# Mutating a minibinder against 5-formyltetrahydrofolate cyclo-ligase

The target was 5-formyltetrahydrofolate cyclo-ligase from Lactobacillaceae.

Target sequence: MNENKKLVRKQFISRIQNLVPEDKLRQEATLVTKLTQQKAWQMAKVIAVTMSQGFELNTMSLIKAAQAASKVVVIPRTLPKRQMEFVELNSATKFEKSAFGIQEPVNGQVYLPTDIDLIIVPGVAFTPNGHRLGFGGGYYDRYLARYKGQTISLALSAQVADEEAWPHESFDIDVQQVLTCLDK

Starting binder: SEEEFLEDVVDSIRVMIIMNAPQFKNEEEILKSLRRIFKMDGLSEEQLERYREEFLELFREAKREAAAR

Structure prediction before any mutation:
């Protein structure tokens, strides 16, 4: 069972890494446009999103769109024991490189789950019905277990999976909506 | 369980190495980060040693693939 998820993660990571850069950019623009059309986005005052890096879906234009719409953007910071918290992103935010090689905020207001209206949930792969294959660390599954707001994921074409692509366990937390480019 | 948690941590590190290998200069730097991760999760150096060579082989492969692009 766990071996199947490990294999599927490796396959989808390779698919993402092999996206043609121009196609990736076009899809990212389409997905941000679709996101801004959602009621969950329009009503949200506080939006949680990752600061992407590498071959991940690039979140910078999404962050800029949220700031231009006067929304508060909060970004994750890892804590011991696979916990995390979200910290406000603003011009005063300072960063340090984490043990995972990513930049994390070291100052700023921490927002509680009840303060966050919408979380843009990352993952390796998604099914159209909302199943999510995470990066294996369980950070979002743990956080989402105590979160009652809205969840949306943005899926590049390389990240869209068939419903049966991996086993879905009861402890896996689905996202409420997956946006894709396939819907046209 | 404790062994399931260890397996989850190990899986997340495999993904992290594949995705973030270019962020680490060399094997010494990534090993330092791995020790920090295990410590943050309450795992021992002995538990890390069980996977150390697998992680380094994966790192070398990920660095080679990044250089080929």
């Amino acid at each position: 069972m766990n071996e199947n998820k490990k294999l599927v993660r490796k396959q989808f990571i390779s698919r993402i890494q092999n996206l043609v850069p121009e196609d990736k950019l076009r899809q990212e623009a389409t997905l941000v446009t679709k996101l801004t059309q959602q009621k969950a986005w329009q009503m949200a005052k506080v939006i949680a999103v990752t600061m992407s890096q590498g071959f991940e879906l690039n979140t910078m234009s999404l962050i800029k769109a949220a700031q231009a719409a006067s929304k508060v953007v909060v970004i994750p910071r890892t804590l011991p024991k696979r916990q995390m918290e979200f910290v406000e992103l603003n011009s005063a935010t300072k960063f340090e490189k984490s043990a995972f090689g990513i930049q994390e905020p070291v100052n700023g207001q921490v927002y509680l789950p009840t303060d966050i209206d919408l979380i843009i949930v990352p993952g390796v792969a998604f099914t159209p019905n909302g199943h999510r294959l995470g990066f294996g660390g369980g950070y979002y599954d743990r956080y989402l277990a105590r979160y009652k707001g809205q969840t949306i994921s943005l899926a590049l074409s390389a990240q869209v999976a068939d419903e049966e692509a991996w086993p879905h366990e009861s402890f896996d937390i689905d996202v409420q909506q997956v946006l894709t480019c396939l819907d046209k | 369980s404790e062994e399931e948690f260890l397996e989850d941590v190990v899986d997340s590190i495999r993904v992290m190495i594949i995705m973030n290998a270019p962020q680490f200069k060399n094997e010494e730097e990534i090993l330092k980060s791995l020790r920090r991760i295990f410590k943050m999760d309450g795992l021992s150096e002995e538990q890390l040693e069980r996977y150390r060579e697998e992680f380094l082989e994966l790192f070398r492969e990920a660095k080679r693939e990044a250089a080929a692009r």

All structures and binding effects described here were computed, not measured.

## Mutant 1

The binder received leucine in place of Val9, which lay against target Arg82, and phenylalanine in place of Met40, which shared a backbone hydrogen bond with target Lys81. The predicted interface became weaker, so the starting design remained the running best. Leu9 touched target Phe100 instead, and Phe40 met target Leu79 and Pro80 without the backbone bond. Either mutation could have been responsible.

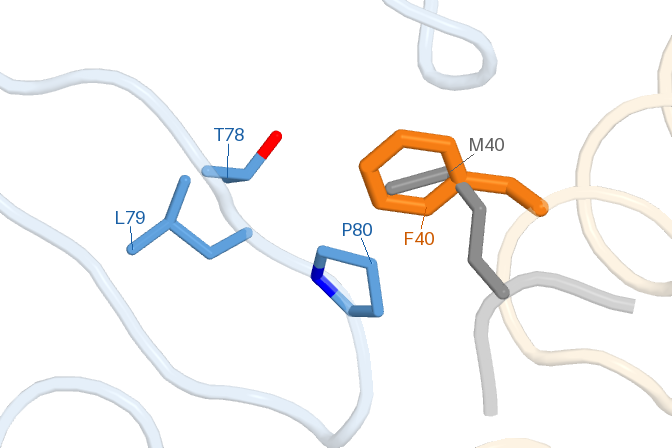
Phenylalanine (orange) in place of Met40 (gray), with target Thr78, Leu79 and Pro80 (blue). Each close-up shows one of several predicted models, with close polar atoms joined by dashes; the description keeps to bonds found in a majority of the models.

## Mutant 2

This mutant had valine in place of Phe24, a loop residue touching target Gly101, and arginine in place of Ile37, which contacted target Ala99 and Phe100. Predicted affinity stayed near baseline, and neither was kept. Val24 reached target Phe100, perhaps offsetting repulsion between Arg37 and target Arg82.

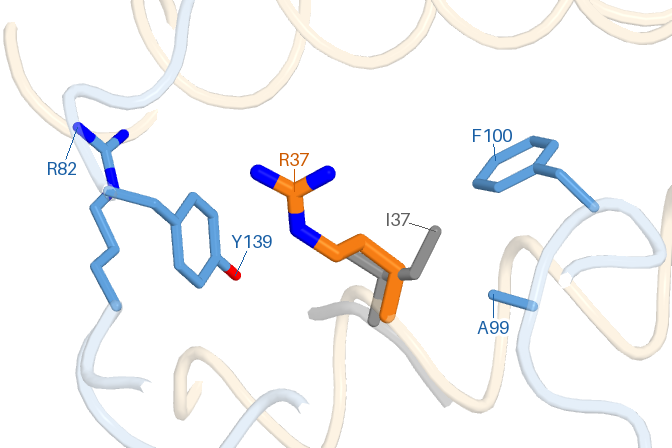
Arginine in place of Ile37, with target Arg82, Ala99 and Phe100.

## Mutant 3

Isoleucine in place of Phe24, beside target Gly101, was tried alone. The model suggested higher affinity, and this became the running best. Binder Ile24, Ile17 and Ile30 all gained contact with target Phe100, whose backbone now hydrogen-bonded to binder Ser33 rather than Asn20. The smaller, branched side chain probably let a hydrophobic pocket close around the target's ring.

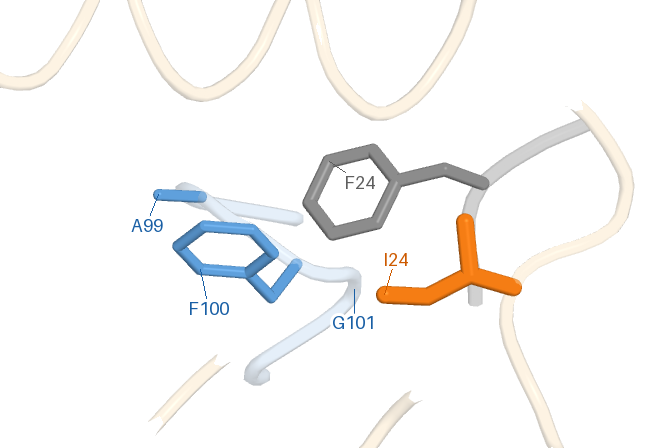
Isoleucine in place of Phe24, with target Phe100 and Gly101.

## Mutant 4

Valine in place of Met16, which touched target Phe100, accompanied tryptophan in place of Asp41, which hydrogen-bonded to target Lys81 and Arg82 and formed a salt bridge with the latter. The mutant was predicted to bind far more loosely and was dropped. It could not be placed reliably on the target, leaving no contacts to interpret.

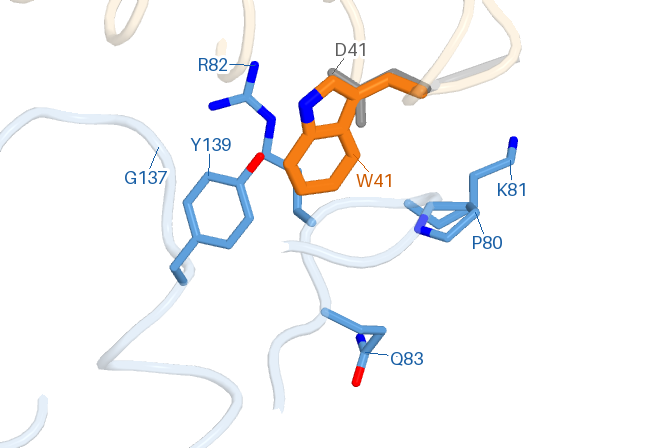
Tryptophan in place of Asp41, overlaid on the earlier pose, with target Lys81 and Arg82.

## Mutant 5

Next came valine in place of Ile24, against target Phe100, and aspartate in place of Glu61, which grazed target Lys10. The pair appeared inconsequential for predicted binding and was not retained. Asp61 had no lasting contact, while Val24 still reached target Phe100, suggesting that either branched residue could serve.

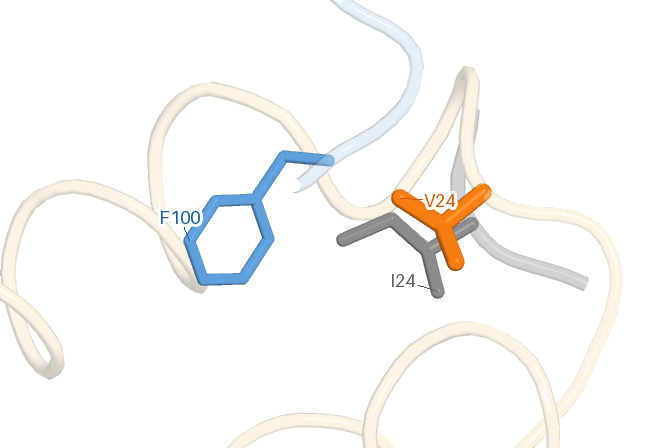
Valine in place of Ile24, with target Phe100.

## Mutant 6

The first helix received aspartate in place of Val9, against target Arg82, and proline in place of Gln23, which brushed target Gly54. The computed verdict was a large loss, and both were discarded. Asp9 formed a salt bridge with target Arg82, while Pro23 made no stable contact. Burying a charge or distorting the helix may have outweighed the new bridge.

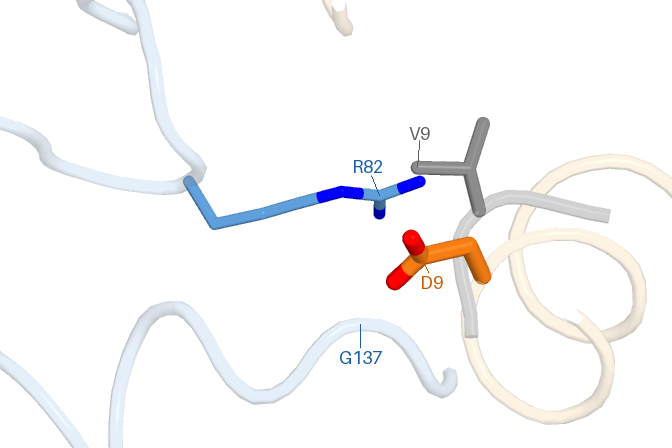
Aspartate in place of Val9, with target Arg82 and Gly137.

## Mutant 7

Glycine in place of Ser12 was paired with valine in place of Ile37. The serine had hydrogen-bonded to target Arg82 and touched Gly136; the isoleucine had rested on target Ala99 and Phe100. The predicted interface became stronger, giving a new running best. Both new residues only skimmed the target, but binder Asp8 gained a backbone hydrogen bond with target Gly137, and binder Phe5 reached target Arg142. Less bulk may have allowed a closer approach.

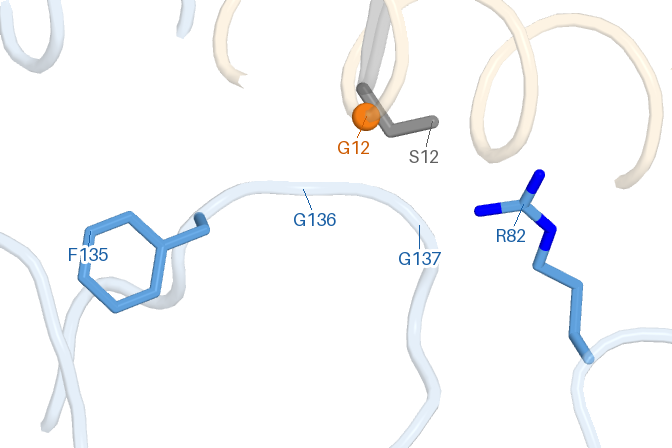
Glycine in place of Ser12, with target Arg82, Gly136 and Gly137.

## Mutant 8

Isoleucine in place of Asp11 altered a residue salt-bridged to target Arg9. Predicted affinity fell below that of the running best, so aspartate stayed. Ile11 touched target Gly136, which probably could not compensate for losing both that bridge and one between binder Glu54 and target Lys6.

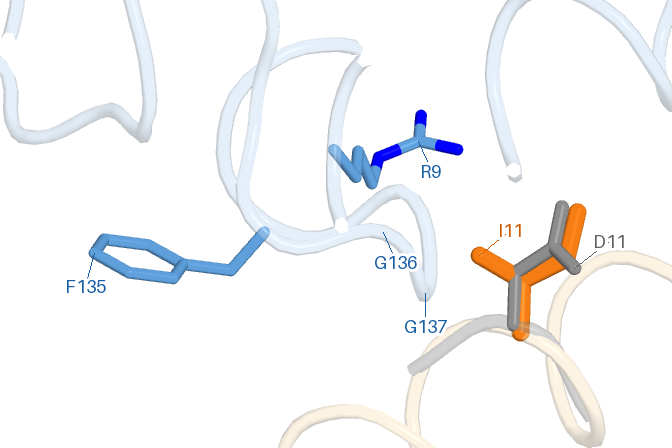
Isoleucine in place of Asp11, with target Arg9 and Gly136.

## Mutant 9

This mutant carried asparagine in place of Asp41, the partner of target Lys81 and Arg82. The model suggested lower affinity, and it was set aside. Asn41 kept only a hydrogen bond to the backbone of target Arg82. Because the two side chains are similar in size, the missing charge was the likely cause.

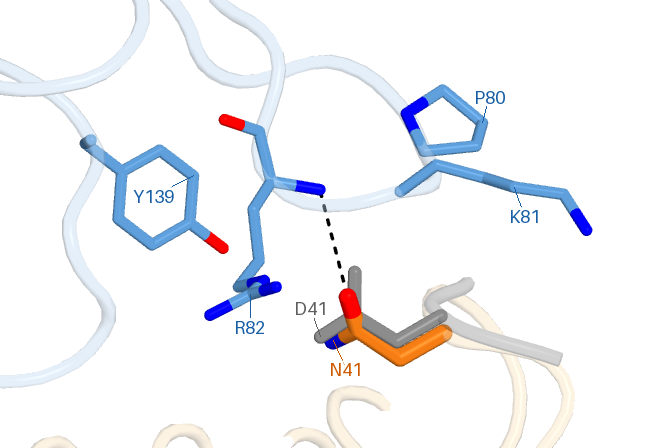
Asparagine in place of Asp41, with target Lys81 and Arg82.

## Mutant 10

Histidine in place of Asp8, which engaged target Gly137 and Arg142, came with alanine in place of Glu54, which paired with target Lys6. The result was a looser predicted binder and was not kept. His8 made only glancing contacts and Ala54 none that persisted, so the loss of their salt bridges was a plausible explanation.

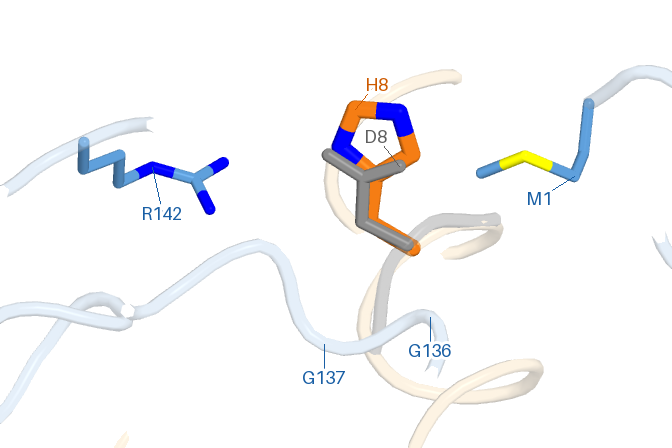
Histidine in place of Asp8, with target Gly137 and Arg142.

## Mutant 11

Tryptophan in place of Val15 enlarged a side chain lying against target Ile13 and Phe135. It appeared detrimental to predicted binding, and valine stayed. Trp15 touched the same residues, so the contacts did not explain the result, though crowding was possible.

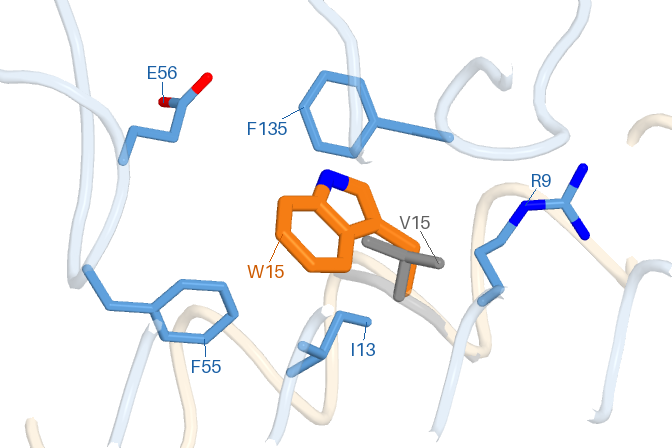
Tryptophan in place of Val15, with target Ile13 and Phe135.

## Mutant 12

The mutations were arginine in place of Asn20, against target Phe100, and serine in place of Arg69, which grazed target Gln17. The computed verdict was roughly neutral, leaving the running best unchanged. Arg20 hydrogen-bonded to target Gln53 and the backbone of Phe100 and Gly101. Losses may have offset this: Ser69 made no steady contact, and binder Asp41 lost a backbone bond to target Lys81.

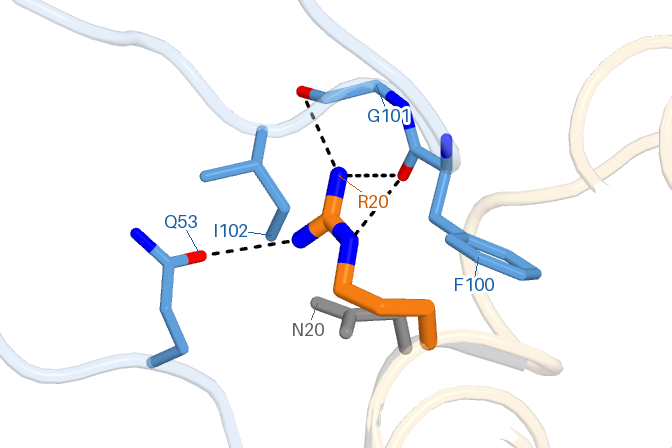
Arginine in place of Asn20, with target Gln53, Phe100 and Gly101.

## Mutant 13

Tyrosine in place of Asp41 put a ring where the acid had engaged target Lys81 and Arg82. The predicted interface became far weaker, and the mutant was dropped. Tyr41 touched target Arg82 and hydrogen-bonded to target Tyr139, apparently a poor exchange for the salt bridge and backbone bonds.

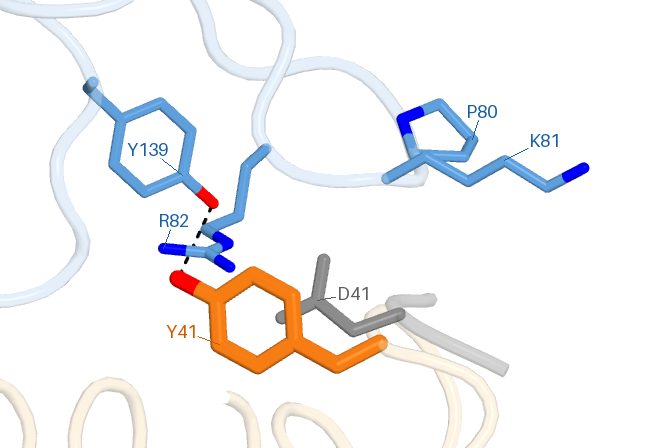
Tyrosine in place of Asp41, with target Arg82 and Tyr139.

## Mutant 14

Tyrosine in place of Phe5, which contacted target Lys81, Arg82 and Arg142, accompanied serine in place of Asn20, against target Phe100. Predicted affinity remained near baseline, and neither was adopted. Of those contacts only the one with target Arg142 disappeared, which may explain the tolerance.

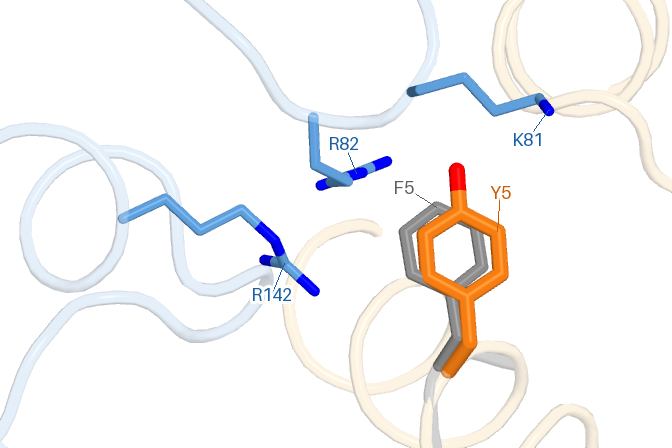
Tyrosine in place of Phe5, with target Lys81, Arg82 and Arg142.

## Mutant 15

Arginine in place of Asn20, against target Phe100, was combined with phenylalanine in place of Met40, which by now lay along target Thr78, Leu79 and Pro80. The model suggested higher affinity, making this the running best. Arg20 repeated its hydrogen bonds from mutant 12, Phe40 covered the methionine's patch, and binder Arg36 bonded to the backbone of target Lys97. Polar bonding and aromatic packing may both have helped, but neither mutation was tested alone, and neither had brought a gain with its earlier partner.

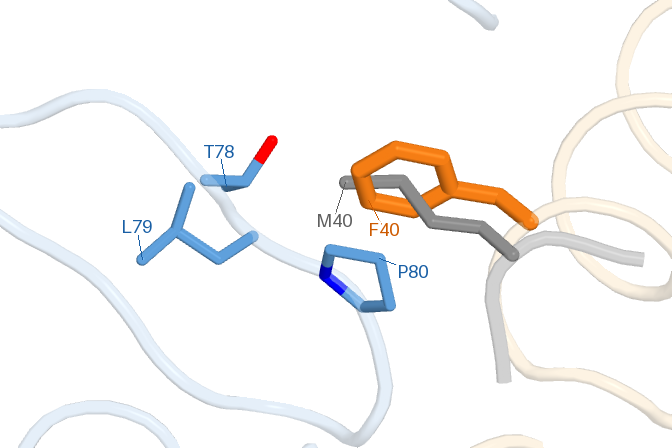
Phenylalanine in place of Met40, with target Thr78, Leu79 and Pro80.

## Mutant 16

Serine in place of Asp11, which engaged target Arg9 and Gly136, came with glutamate in place of Leu34, which brushed target Phe100. The mutant was predicted to be a far looser binder and was discarded. Ser11 kept the glycine contact but lost the salt bridge. Glu34 had no persistent target contact, and its charge may have disturbed the binder's hydrophobic packing.

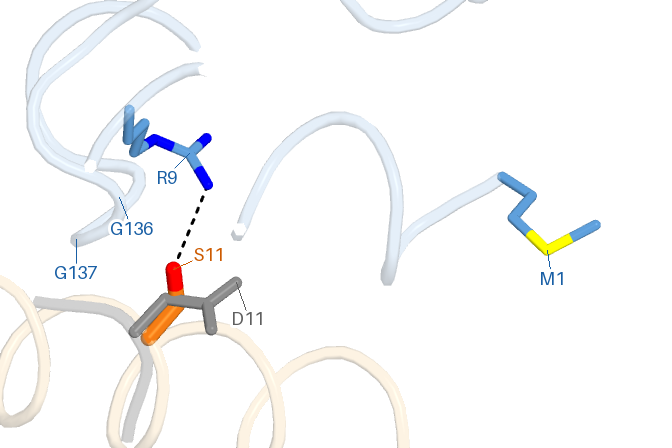
Serine in place of Asp11, with target Arg9 and Gly136.

## Mutant 17

Tryptophan in place of Asp41, still bonded to target Lys81 and Arg82, was now tried alone. It appeared highly detrimental to predicted binding and was rejected. Trp41 lay against target Lys81, Arg82 and Tyr139 without the aspartate's polar bonds, and binder Asp8 lost its bridge to target Arg142. As with tyrosine, bulk probably compounded the loss of charge.

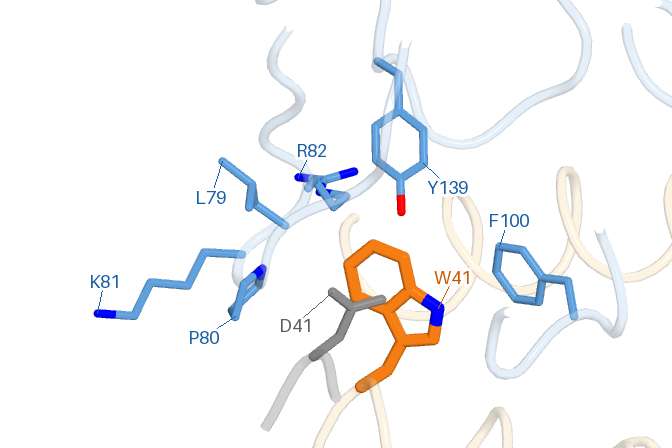
Tryptophan in place of Asp41, with target Lys81, Arg82 and Tyr139.

## What the target wants from a binder

The best design was mutant 15, which carried Gly12, Arg20, Ile24, Val37 and Phe40. Its interface was modelled with confidence, and its predicted binding was far better than at the start.

Final binder: SEEEFLEDVVDGIRVMIIMRAPQIKNEEEILKSLRRVFKFDGLSEEQLERYREEFLELFREAKREAAAR

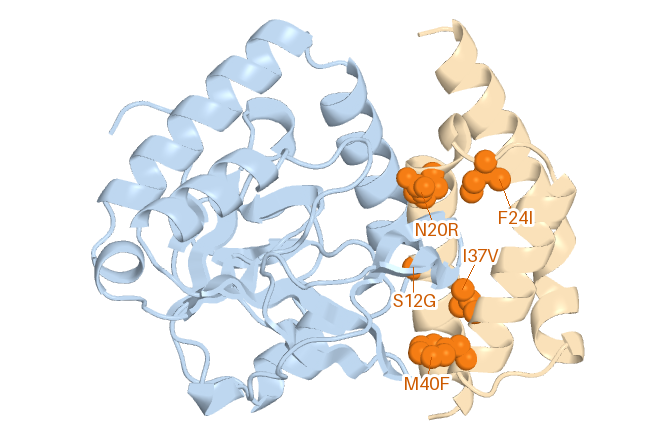
The final complex, with the target pale blue, the binder pale orange and the mutated side chains as orange spheres.

The predictions favored a hydrophobic pocket around target Phe100, lined by binder Met16, Ile24, Ile30 and Val37, with isoleucine preferred to phenylalanine at position 24. They also favored acids facing the target's basic residues: above all binder Asp41 against target Arg82, then Asp11 against target Arg9, and probably Asp8 and Glu54 against target Arg142 and Lys6.

Other preferences emerged only in pairs. Glycine at binder position 12 helped together with valine at 37, as did a hydrogen-bonding arginine at 20 together with an aromatic ring at 40.

The predictions argued against replacing binder Asp41, especially with a large ring, against removing the other salt bridges just named, and against tryptophan at position 15. Leucine or aspartate at 9, proline at 23 and glutamate at 34 were also suspect, although none was tested alone.